# Reading the interface of a minibinder against DNA-damage-inducible protein I

The starting design is a 79-residue helical minibinder, modelled against DNA-damage-inducible protein I from Enterobacterales. All structures and binding effects here are computed predictions, not experimental findings.

Target sequence: MRVEITLTKTAPLPAGAIEALRHELEKRIHKIYPDTPIQVRYASANSLTVMGAGKDDKDRISEILQETWESADDWFTAE

Starting design: MSRLERAKETAKRYAKKGREGSFQLFYIAYNFITIMLIYYIKYGGLSKRDLKYAKEALQILDKALPYVLKADAEEAANN

Computed backbone of the complex, before any changes:
């Protein structure tokens, strides 16, 4: 399984945010899928791609993403 | 509450934080909600109502964006 997230440059994230997001997602995903590579990069459109996974795994990744976003004020320091 | 209704309520929370000076957190929320919208469309089999709520969450952040950008620029000018 491999997870790739792309972000559009029209509203770029602040410095360090890409790695902070990748690190937090890696931490949460590795609790269930310990060997899964996670890539976060800029591209022309926002997307999520989950490769080498069934529907149930894709659904679980979706829930992890939503929980990560909803808790961003817990893991991302704006200083 | 549906996952997508939670997204709307979360968007309101981050819009408020962005207007109050948590600019980087607002930018993370803005980008992440668009990823979740695309993922819900692609994998979730969303009803038109759930898609409407996700779109409204993006609109909430989009309406706040010019005020967040202005406040961010004003803070930078004070340095």
């Amino acid at each position: 399984m491999r997870v790739e997230i792309t972000l559009t440059k029209t509203a770029p994230l602040p410095a360090g945010a890409i790695e902070a997001l990748r690190h937090e997602l890696e931490k949460r995903i590795h609790k269930i899928y310990p060997d899964t590579p996670i890539q976060v990069r800029y591209a022309s459109a926002n997307s999520l791609t989950v490769m080498g996974a069934g529907k149930d795994d894709k659904d679980r990744i979706s829930e992890i993403l939503q929980e990560t976003w909803e808790s961003a004020d817990d893991w991302f320091t704006a200083e | 509450m549906s996952r997508l209704e939670r997204a709307k309520e979360t968007a309101k929370r981050y819009a408020k934080k962005g207007r109050e000076g948590s600019f980087q957190l607002f930018y993370i929320a803005y980008n992440f909600i668009t990823i979740m919208l695309i993922y819900y469309i692609k994998y979730g089999g969303l009803s038109k109502r759930d898609l409407k709520y996700a779109k409204e969450a993006l609109q909430i952040l989009d309406k706040a964006l010019p005020y967040v950008l202005k406040a961010d620029a004003e803070e930078a000018a004070n340095n």

The binder's second helix lies along a largely hydrophobic surface, placing Phe32 among the target's Leu21, Leu65, Thr68 and Trp69. Its first helix meets a more polar edge, where Arg3 hydrogen-bonds to target Ser62 and Gln66, Arg6 pairs with target Glu70, and Arg13 and Lys17 pair with target Asp73. Every edit changes a binder residue, and each trial is compared with the working design, the best variant up to that point.

## Trial 1: Q24G

Binder Gln24, in the second helix, rests against target Pro14, Phe76 and Ala78. The predicted binding outcome for Q24G is a gain. Glycine only grazes those residues, so the contacts do not readily explain the improvement; perhaps glutamine fits awkwardly on this nonpolar patch. The edit is carried forward.

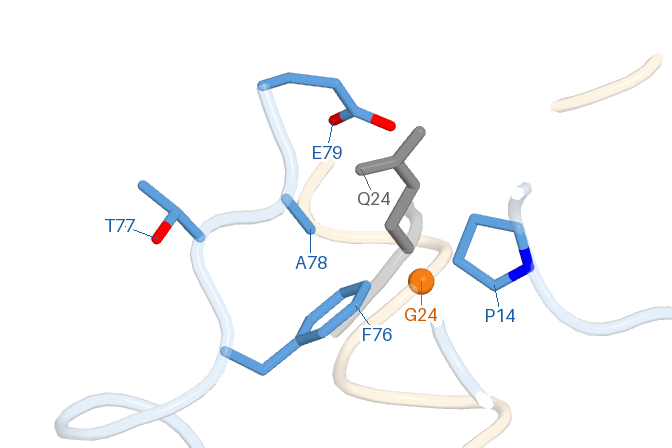
Q24G near target Pro14, Phe76 and Ala78, with the old side chain in gray, the new residue in orange and target residues in blue. The close-ups each come from a single predicted structure, whose polar contacts are dashed; only those that persist from model to model count as bonds in the text.

## Trial 2: R3Y

Binder Arg3 hydrogen-bonds to target Ser62 and Gln66 and lies against Glu63. R3Y is predicted to be detrimental to binding. Tyrosine touches Glu63 and Gln66, but only the hydrogen bond from its backbone survives. A rigid ring probably cannot replace arginine's flexible reach and hydrogen-bond donors. Arg3 stays.

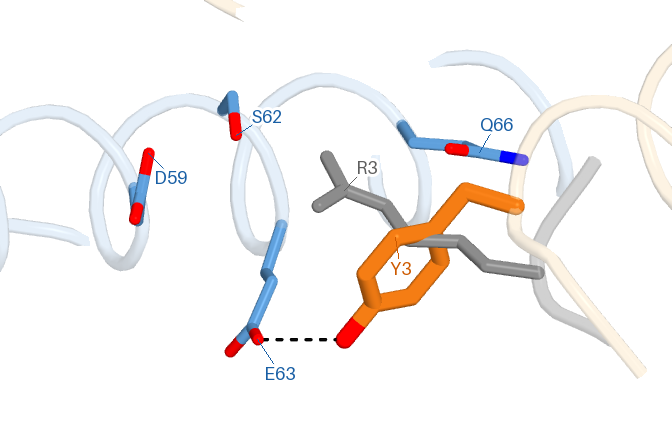
R3Y beside target Ser62, Glu63 and Gln66.

## Trial 3: I35A, M36W and Y40M

Binder Ile35 touches target Leu7, Asn46, Ser47 and Leu48; Met36 meets target Leu65, Gln66 and Trp69; and Tyr40 skims target Ser62 and Gln66. The modelled effect of I35A, M36W and Y40M on binding is strongly favorable.

Trp36 keeps methionine's partners and adds a hydrogen bond to the backbone of target Ser62. Ala35 retains target Asn46 and Ser47, while Met40 hardly reaches the target. Tryptophan plausibly suits this spot by combining a broad hydrophobic face with a donor, though the trial cannot divide the credit. All three edits join the working design.

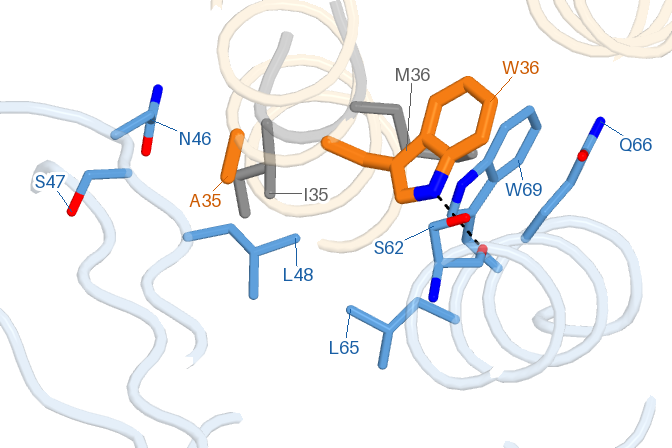
I35A and M36W with target Asn46, Ser47, Ser62, Leu65 and Trp69.

## Trial 4: T10K, R13H and W36M

Binder Thr10 touches target Trp69 and Glu70, Arg13 engages the Glu70 backbone and Asp73, and Trp36 bonds to the Ser62 backbone. With T10K, R13H and W36M, predicted binding is much weaker than in the working design. Lys10 keeps the same neighbors, but Met36 lacks the Ser62 bond. His13 hydrogen-bonds to Asp73, which loses its salt bridges to binder positions 13 and 17. Either polar loss could matter, and no edit is kept.

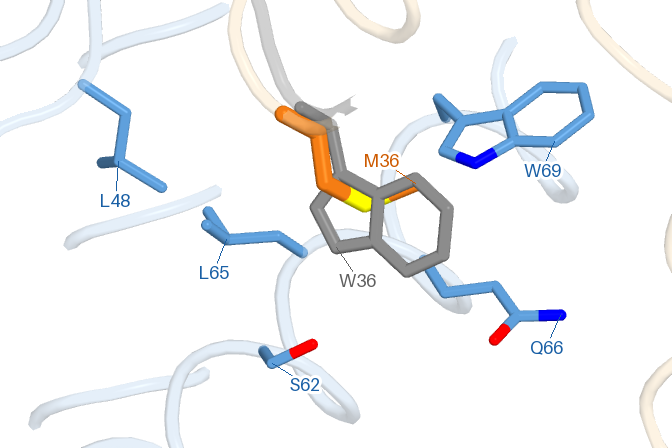
W36M among target Ser62, Leu65, Gln66 and Trp69.

## Trial 5: F32W

Binder Phe32 occupies a pocket formed by the target's Ile5, Leu21, Leu25, Leu65, Thr68 and Trp69. Against the working design, the computed binding outcome for F32W is a large loss. Tryptophan reaches target Trp75 but gives up Ile5, suggesting that the larger ring cannot seat itself as well. Phe32 remains.

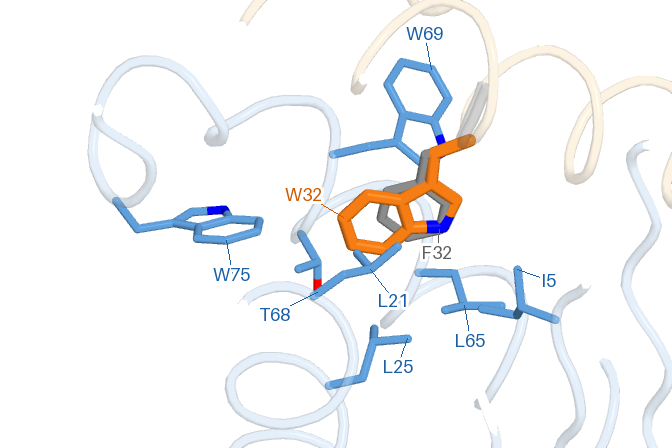
F32W with target Ile5, Leu21, Trp69 and Trp75.

## Trial 6: A7I

Binder Ala7 sets its methyl group against target Trp69. A7I is predicted to be highly detrimental to binding. Isoleucine still touches Trp69, while nearby binder Arg6 loses a hydrogen bond to target Gln66. A side chain that branches so close to the backbone may disturb how the first helix sits. The edit is dropped.

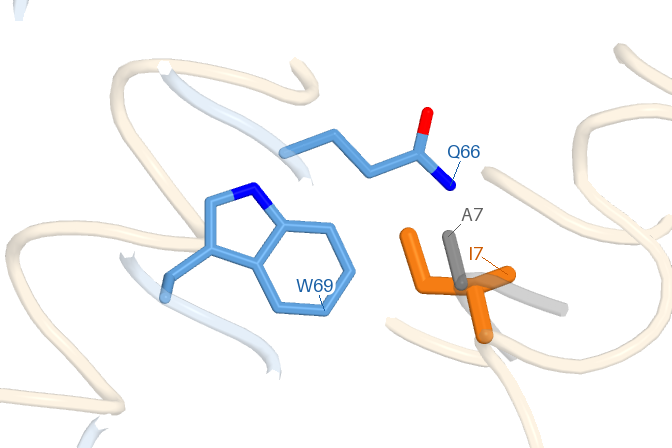
A7I beside target Gln66 and Trp69.

## Trial 7: Y27W, A35Q and I38K

Binder Tyr27 covers target Ala11 and Pro12, Ala35 meets target Asn46 and Ser47, and Ile38 brushes Asn46. The predicted effect of Y27W, A35Q and I38K on binding is strongly detrimental. Trp27 loses Pro12, Lys38 finds no lasting partner, and Gln35 adds a hydrogen bond to the Ser47 backbone. That bond apparently cannot offset the other changes, and all three edits are discarded.

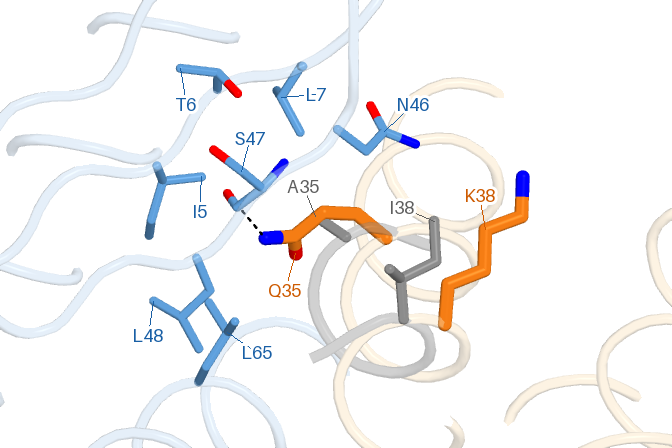
A35Q and I38K near target Asn46, Ser47 and Leu48.

## Trial 8: R3L, L25V and L65Q

Binder Arg3 bonds to target Ser62 and Gln66, binder Leu25 touches target Ala72 and Asp73, and binder Leu65, in the third helix, meets target Ala11. In the variant with R3L, L25V and L65Q, modelled binding is far weaker. Leu3 cannot make side-chain hydrogen bonds, Val25 loses Ala72, and Gln65 scarcely reaches Ala11. The cost may be spread across all three sites, and the working design is unchanged.

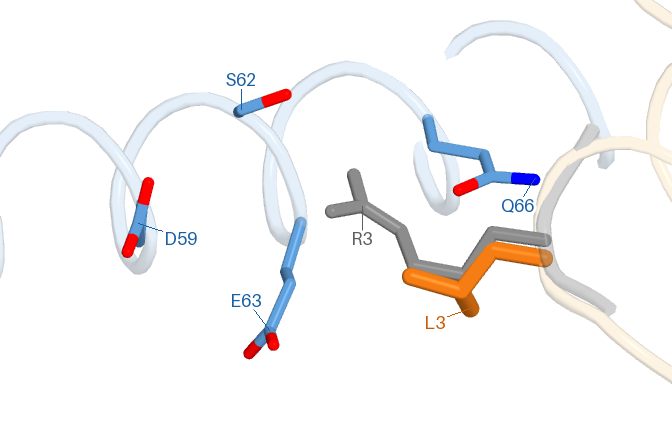
R3L beside target Ser62, Glu63 and Gln66.

## Trial 9: I28W

Binder Ile28 nestles among target Leu13, Ala17, Leu21 and Phe76. The predicted binding outcome for I28W is a large loss. Tryptophan leaves Leu13 and Ala17 and reaches target Trp69, Ala72 and Trp75. The ring seems too bulky for isoleucine's niche, and new neighbors need not mean a better fit. Ile28 stays.

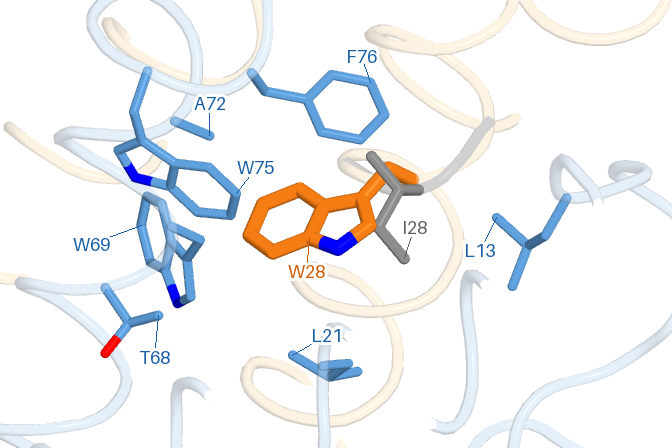
I28W among target Leu13, Leu21, Trp69, Trp75 and Phe76.

## Trial 10: R13H, L25R and M40N

Binder Arg13 forms a salt bridge with target Asp73, binder Leu25 lies against Ala72 and Asp73, and Met40 grazes target Ser62. Together, R13H, L25R and M40N are predicted to harm binding severely. Arg25 gains a salt bridge to Asp73, but His13 offers only a hydrogen bond, and binder Tyr14 loses its bond to that side chain. Asn40 remains peripheral. Relocating the positive charge may not reproduce the original network. None of the edits is kept.

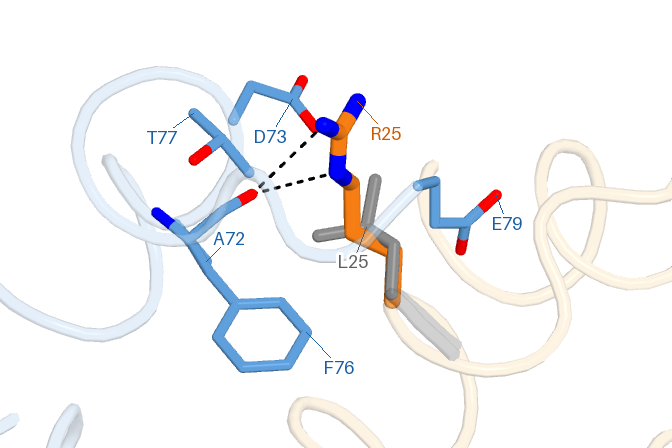
L25R near target Ala72, Asp73 and Phe76.

## Trial 11: R3Y, A7F and I28F

Binder Arg3 engages target Ser62 and Gln66, Ala7 touches target Trp69, and Ile28 sits by target Leu13 and Ala17. The computed effect of R3Y, A7F and I28F on binding is strongly unfavorable. Tyr3 again loses the side-chain bonds, Phe7 stays on Trp69, and Phe28 shifts toward target Ala72 and Trp75, much as tryptophan does. R3Y alone costs less, so the other rings probably add to the penalty. All are rejected.

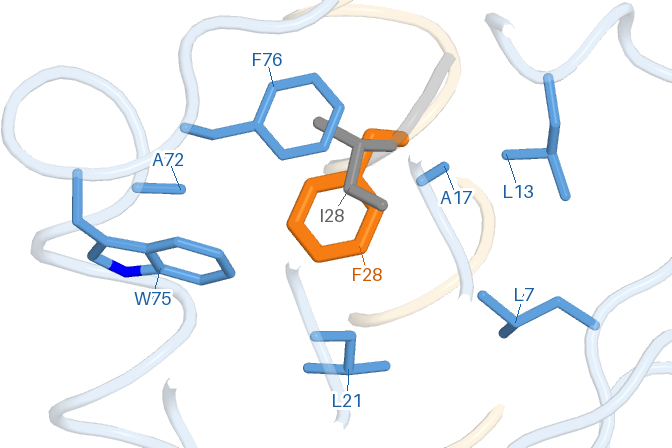
I28F with target Leu13, Ala17, Ala72, Trp75 and Phe76.

## Trial 12: T10V, I28L and N31E

Binder Thr10 touches target Trp69 and Glu70, and Ile28 fills its hydrophobic niche. Binder Asn31 hydrogen-bonds to target Thr8, Asn46 and the Ala11 backbone. With T10V, I28L and N31E, predicted binding is far weaker. The variant cannot be placed reliably, so its contacts are unknown. A longer, charged glutamate might disrupt asparagine's network, but that edit is not isolated. The working design stands.

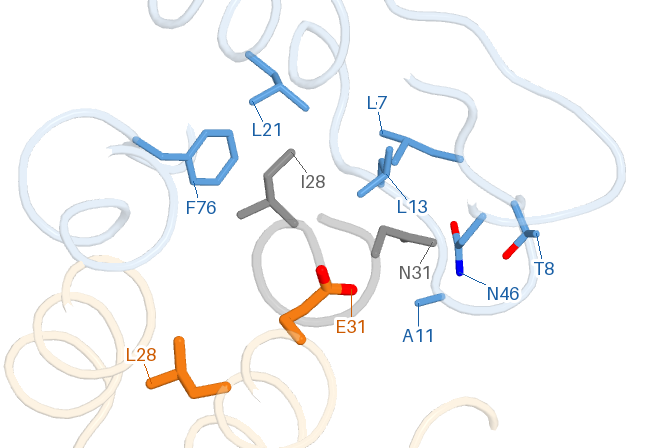
N31E and I28L, laid onto the earlier design's pose, near target Thr8, Ala11, Leu13 and Asn46.

## Trial 13: Y27N

Binder Tyr27 lies over the target loop at Ala11 and Pro12. The predicted binding outcome for Y27N is a wash. Asparagine keeps Ala11 and hydrogen-bonds to the Pro12 backbone, perhaps trading ring contact for a polar interaction of similar worth. Tyr27 is retained.

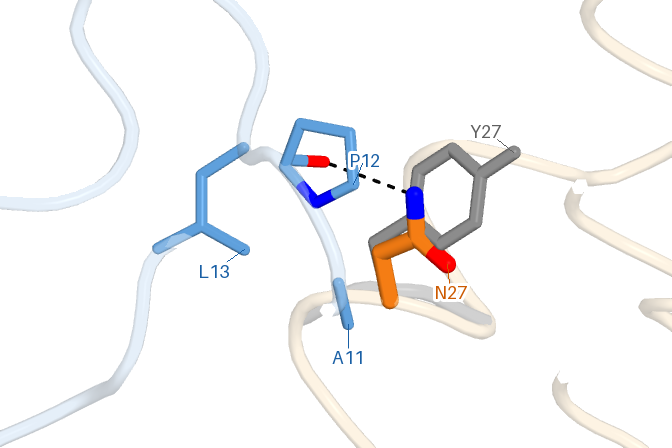
Y27N beside target Ala11, Pro12 and Leu13.

## Trial 14: I33A

Binder Ile33 leans against target Trp69. I33A is predicted to be beneficial for binding. Alanine still touches Trp69; elsewhere, binder Thr10 gains a hydrogen bond to target Glu70 and Ile28 reaches target Pro14, although some other hydrogen bonds disappear. The smaller, helix-friendly residue may let the binder settle more comfortably around Trp69. The edit enters the working design.

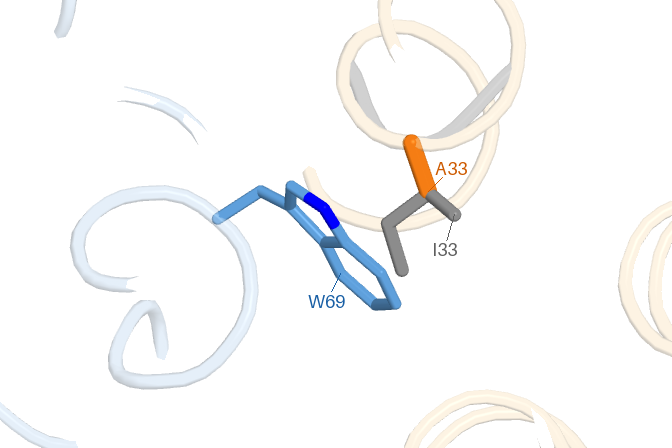
I33A beside target Trp69.

## Trial 15: R6Q, F32Y and L65V

Binder Arg6 pairs with target Glu70, Phe32 fills the hydrophobic pocket, and binder Leu65 touches target Ala11. The modelled effect of R6Q, F32Y and L65V on binding is severely detrimental. No trustworthy arrangement of the complex emerges. Removing a salt bridge and burying a hydroxyl are plausible costs, but both are conjecture. The edits are discarded.

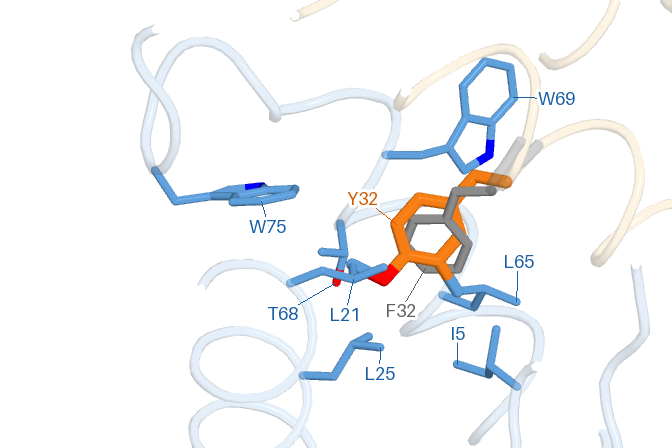
F32Y with target Ile5, Leu21, Leu25, Leu65 and Trp69.

## Trial 16: W36Q

Binder Trp36 covers target Leu65, Gln66 and Trp69 while bonding to the Ser62 backbone. In the W36Q variant, predicted binding is much weaker. Glutamine hydrogen-bonds to Ser62, Gln66 and Trp69 but loses the nonpolar contact with Trp69. This suggests that polar bonds cannot substitute for the broad ring here. Trp36 stays.

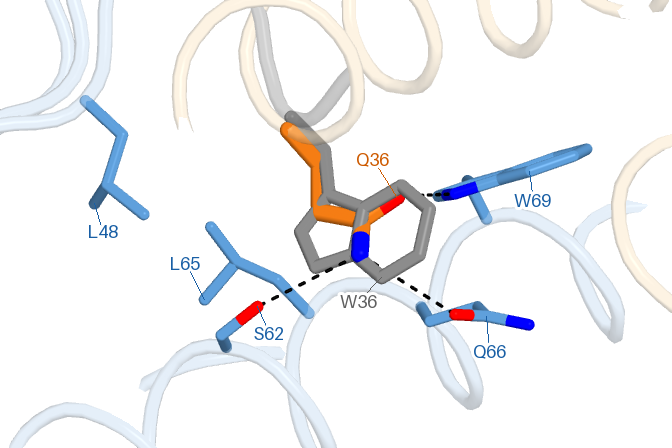
W36Q among target Ser62, Leu65, Gln66 and Trp69.

## Trial 17: F32L

Binder Phe32 contacts the target's Ile5, Leu21, Leu25, Leu65, Thr68 and Trp69. The computed binding outcome for F32L is about even with the working design. Leucine keeps all those partners except target Leu25, implying that the pocket needs a suitably sized hydrophobe more than an aromatic ring. The edit is not carried forward.

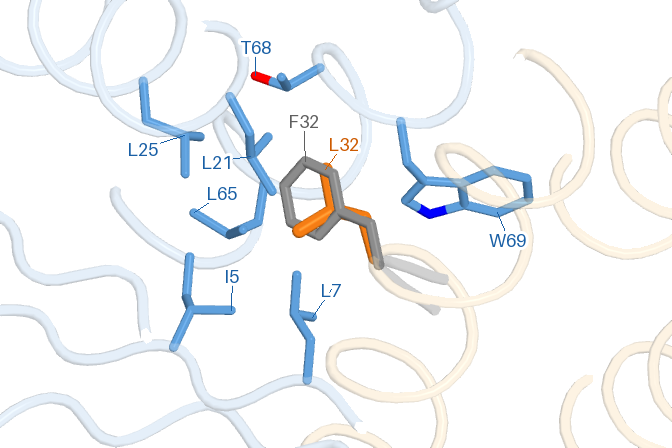
F32L with target Ile5, Leu21, Leu25, Leu65 and Trp69.

## Trial 18: T10I, F32L and Y39F

Binder Thr10 touches target Trp69 and hydrogen-bonds to Glu70, Phe32 sits in its pocket, and Tyr39 meets target Leu48 and Val50. Together, T10I, F32L and Y39F are predicted to be highly detrimental to binding. The placement is too uncertain to assign contacts. Since F32L alone is neutral, suspicion falls on the edits at positions 10 and 39, each removing a hydroxyl, or on the combination. None is kept.

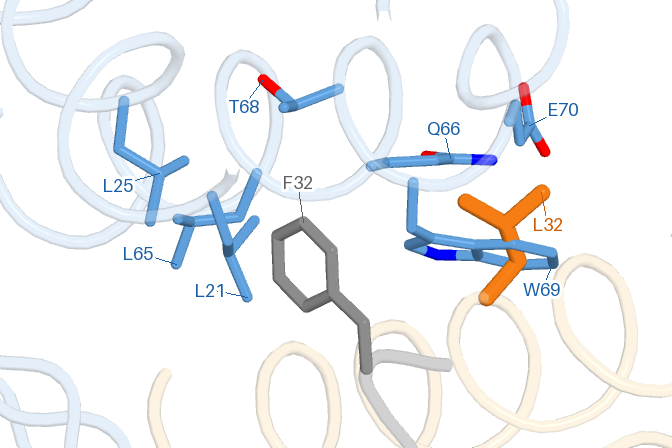
F32L, laid onto the earlier design's pose, near target Leu21, Leu65 and Trp69.

## Trial 19: A7E, K17M and I28M

Binder Ala7 touches target Trp69, Lys17 pairs with target Asp73, and Ile28 meets target Leu13, Pro14, Ala17, Trp75 and Phe76. The predicted effect of A7E, K17M and I28M on binding is neutral. Glu7 hydrogen-bonds to Trp69 but approaches the like charge of target Glu70. Met17 gives up the salt bridge, and Met28 keeps most of isoleucine's neighbors. Gains and losses may cancel, and the working design is unchanged.

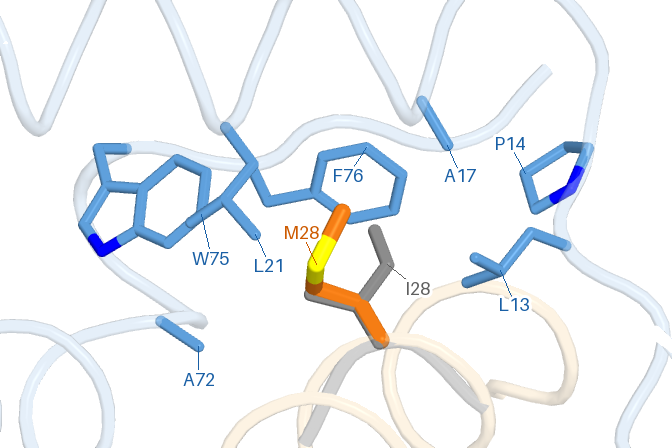
I28M among target Leu13, Ala17, Leu21, Trp75 and Phe76.

## The final design and what the target wants

The best design overall carries Q24G, I33A, I35A, M36W and Y40M. It is predicted to bind far better than the start, with a confidently modelled interface.

Final design: MSRLERAKETAKRYAKKGREGSFGLFYIAYNFATAWLIYMIKYGGLSKRDLKYAKEALQILDKALPYVLKADAEEAANN

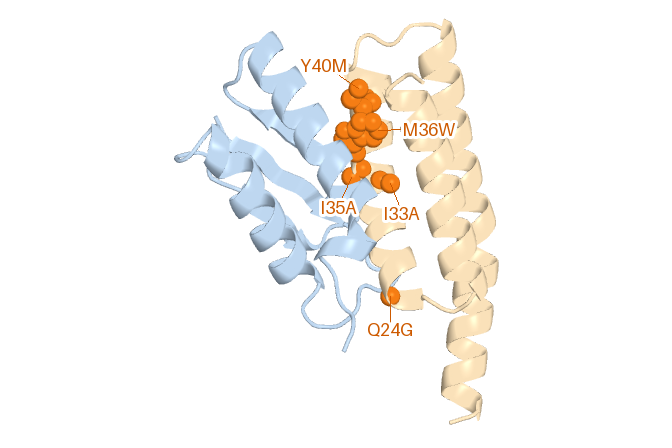
The whole final complex, with the target in pale blue, the binder in pale orange and side chains that differ from the start as orange spheres.

The predictions favor a second helix with carefully sized hydrophobic residues: an aliphatic side chain such as isoleucine at binder position 28, phenylalanine or leucine at 32, and tryptophan at 36, against target Leu65 and Trp69. Around these, they favor small residues, with glycine at 24 and alanine at 33. Binder Ala35 and Met40 have support only as part of a combined edit, while position 27 accepts tyrosine or asparagine.

At the polar edges, the favored design keeps binder Arg3 by target Ser62 and Gln66, binder Arg6 and Thr10 by target Glu70, and binder Arg13, Tyr14 and Lys17 around target Asp73. Binder Asn31 links target Thr8 and Asn46. Of these binder residues, only Arg3 is tested alone, and Lys17 can be replaced in one combination without evident cost.

The predictions argue against tryptophan at binder positions 28 and 32, isoleucine at 7, tyrosine at 3 and glutamine at 36. In the hydrophobic center of this interface, they favor a close fit over added bulk or extra hydrogen bonds.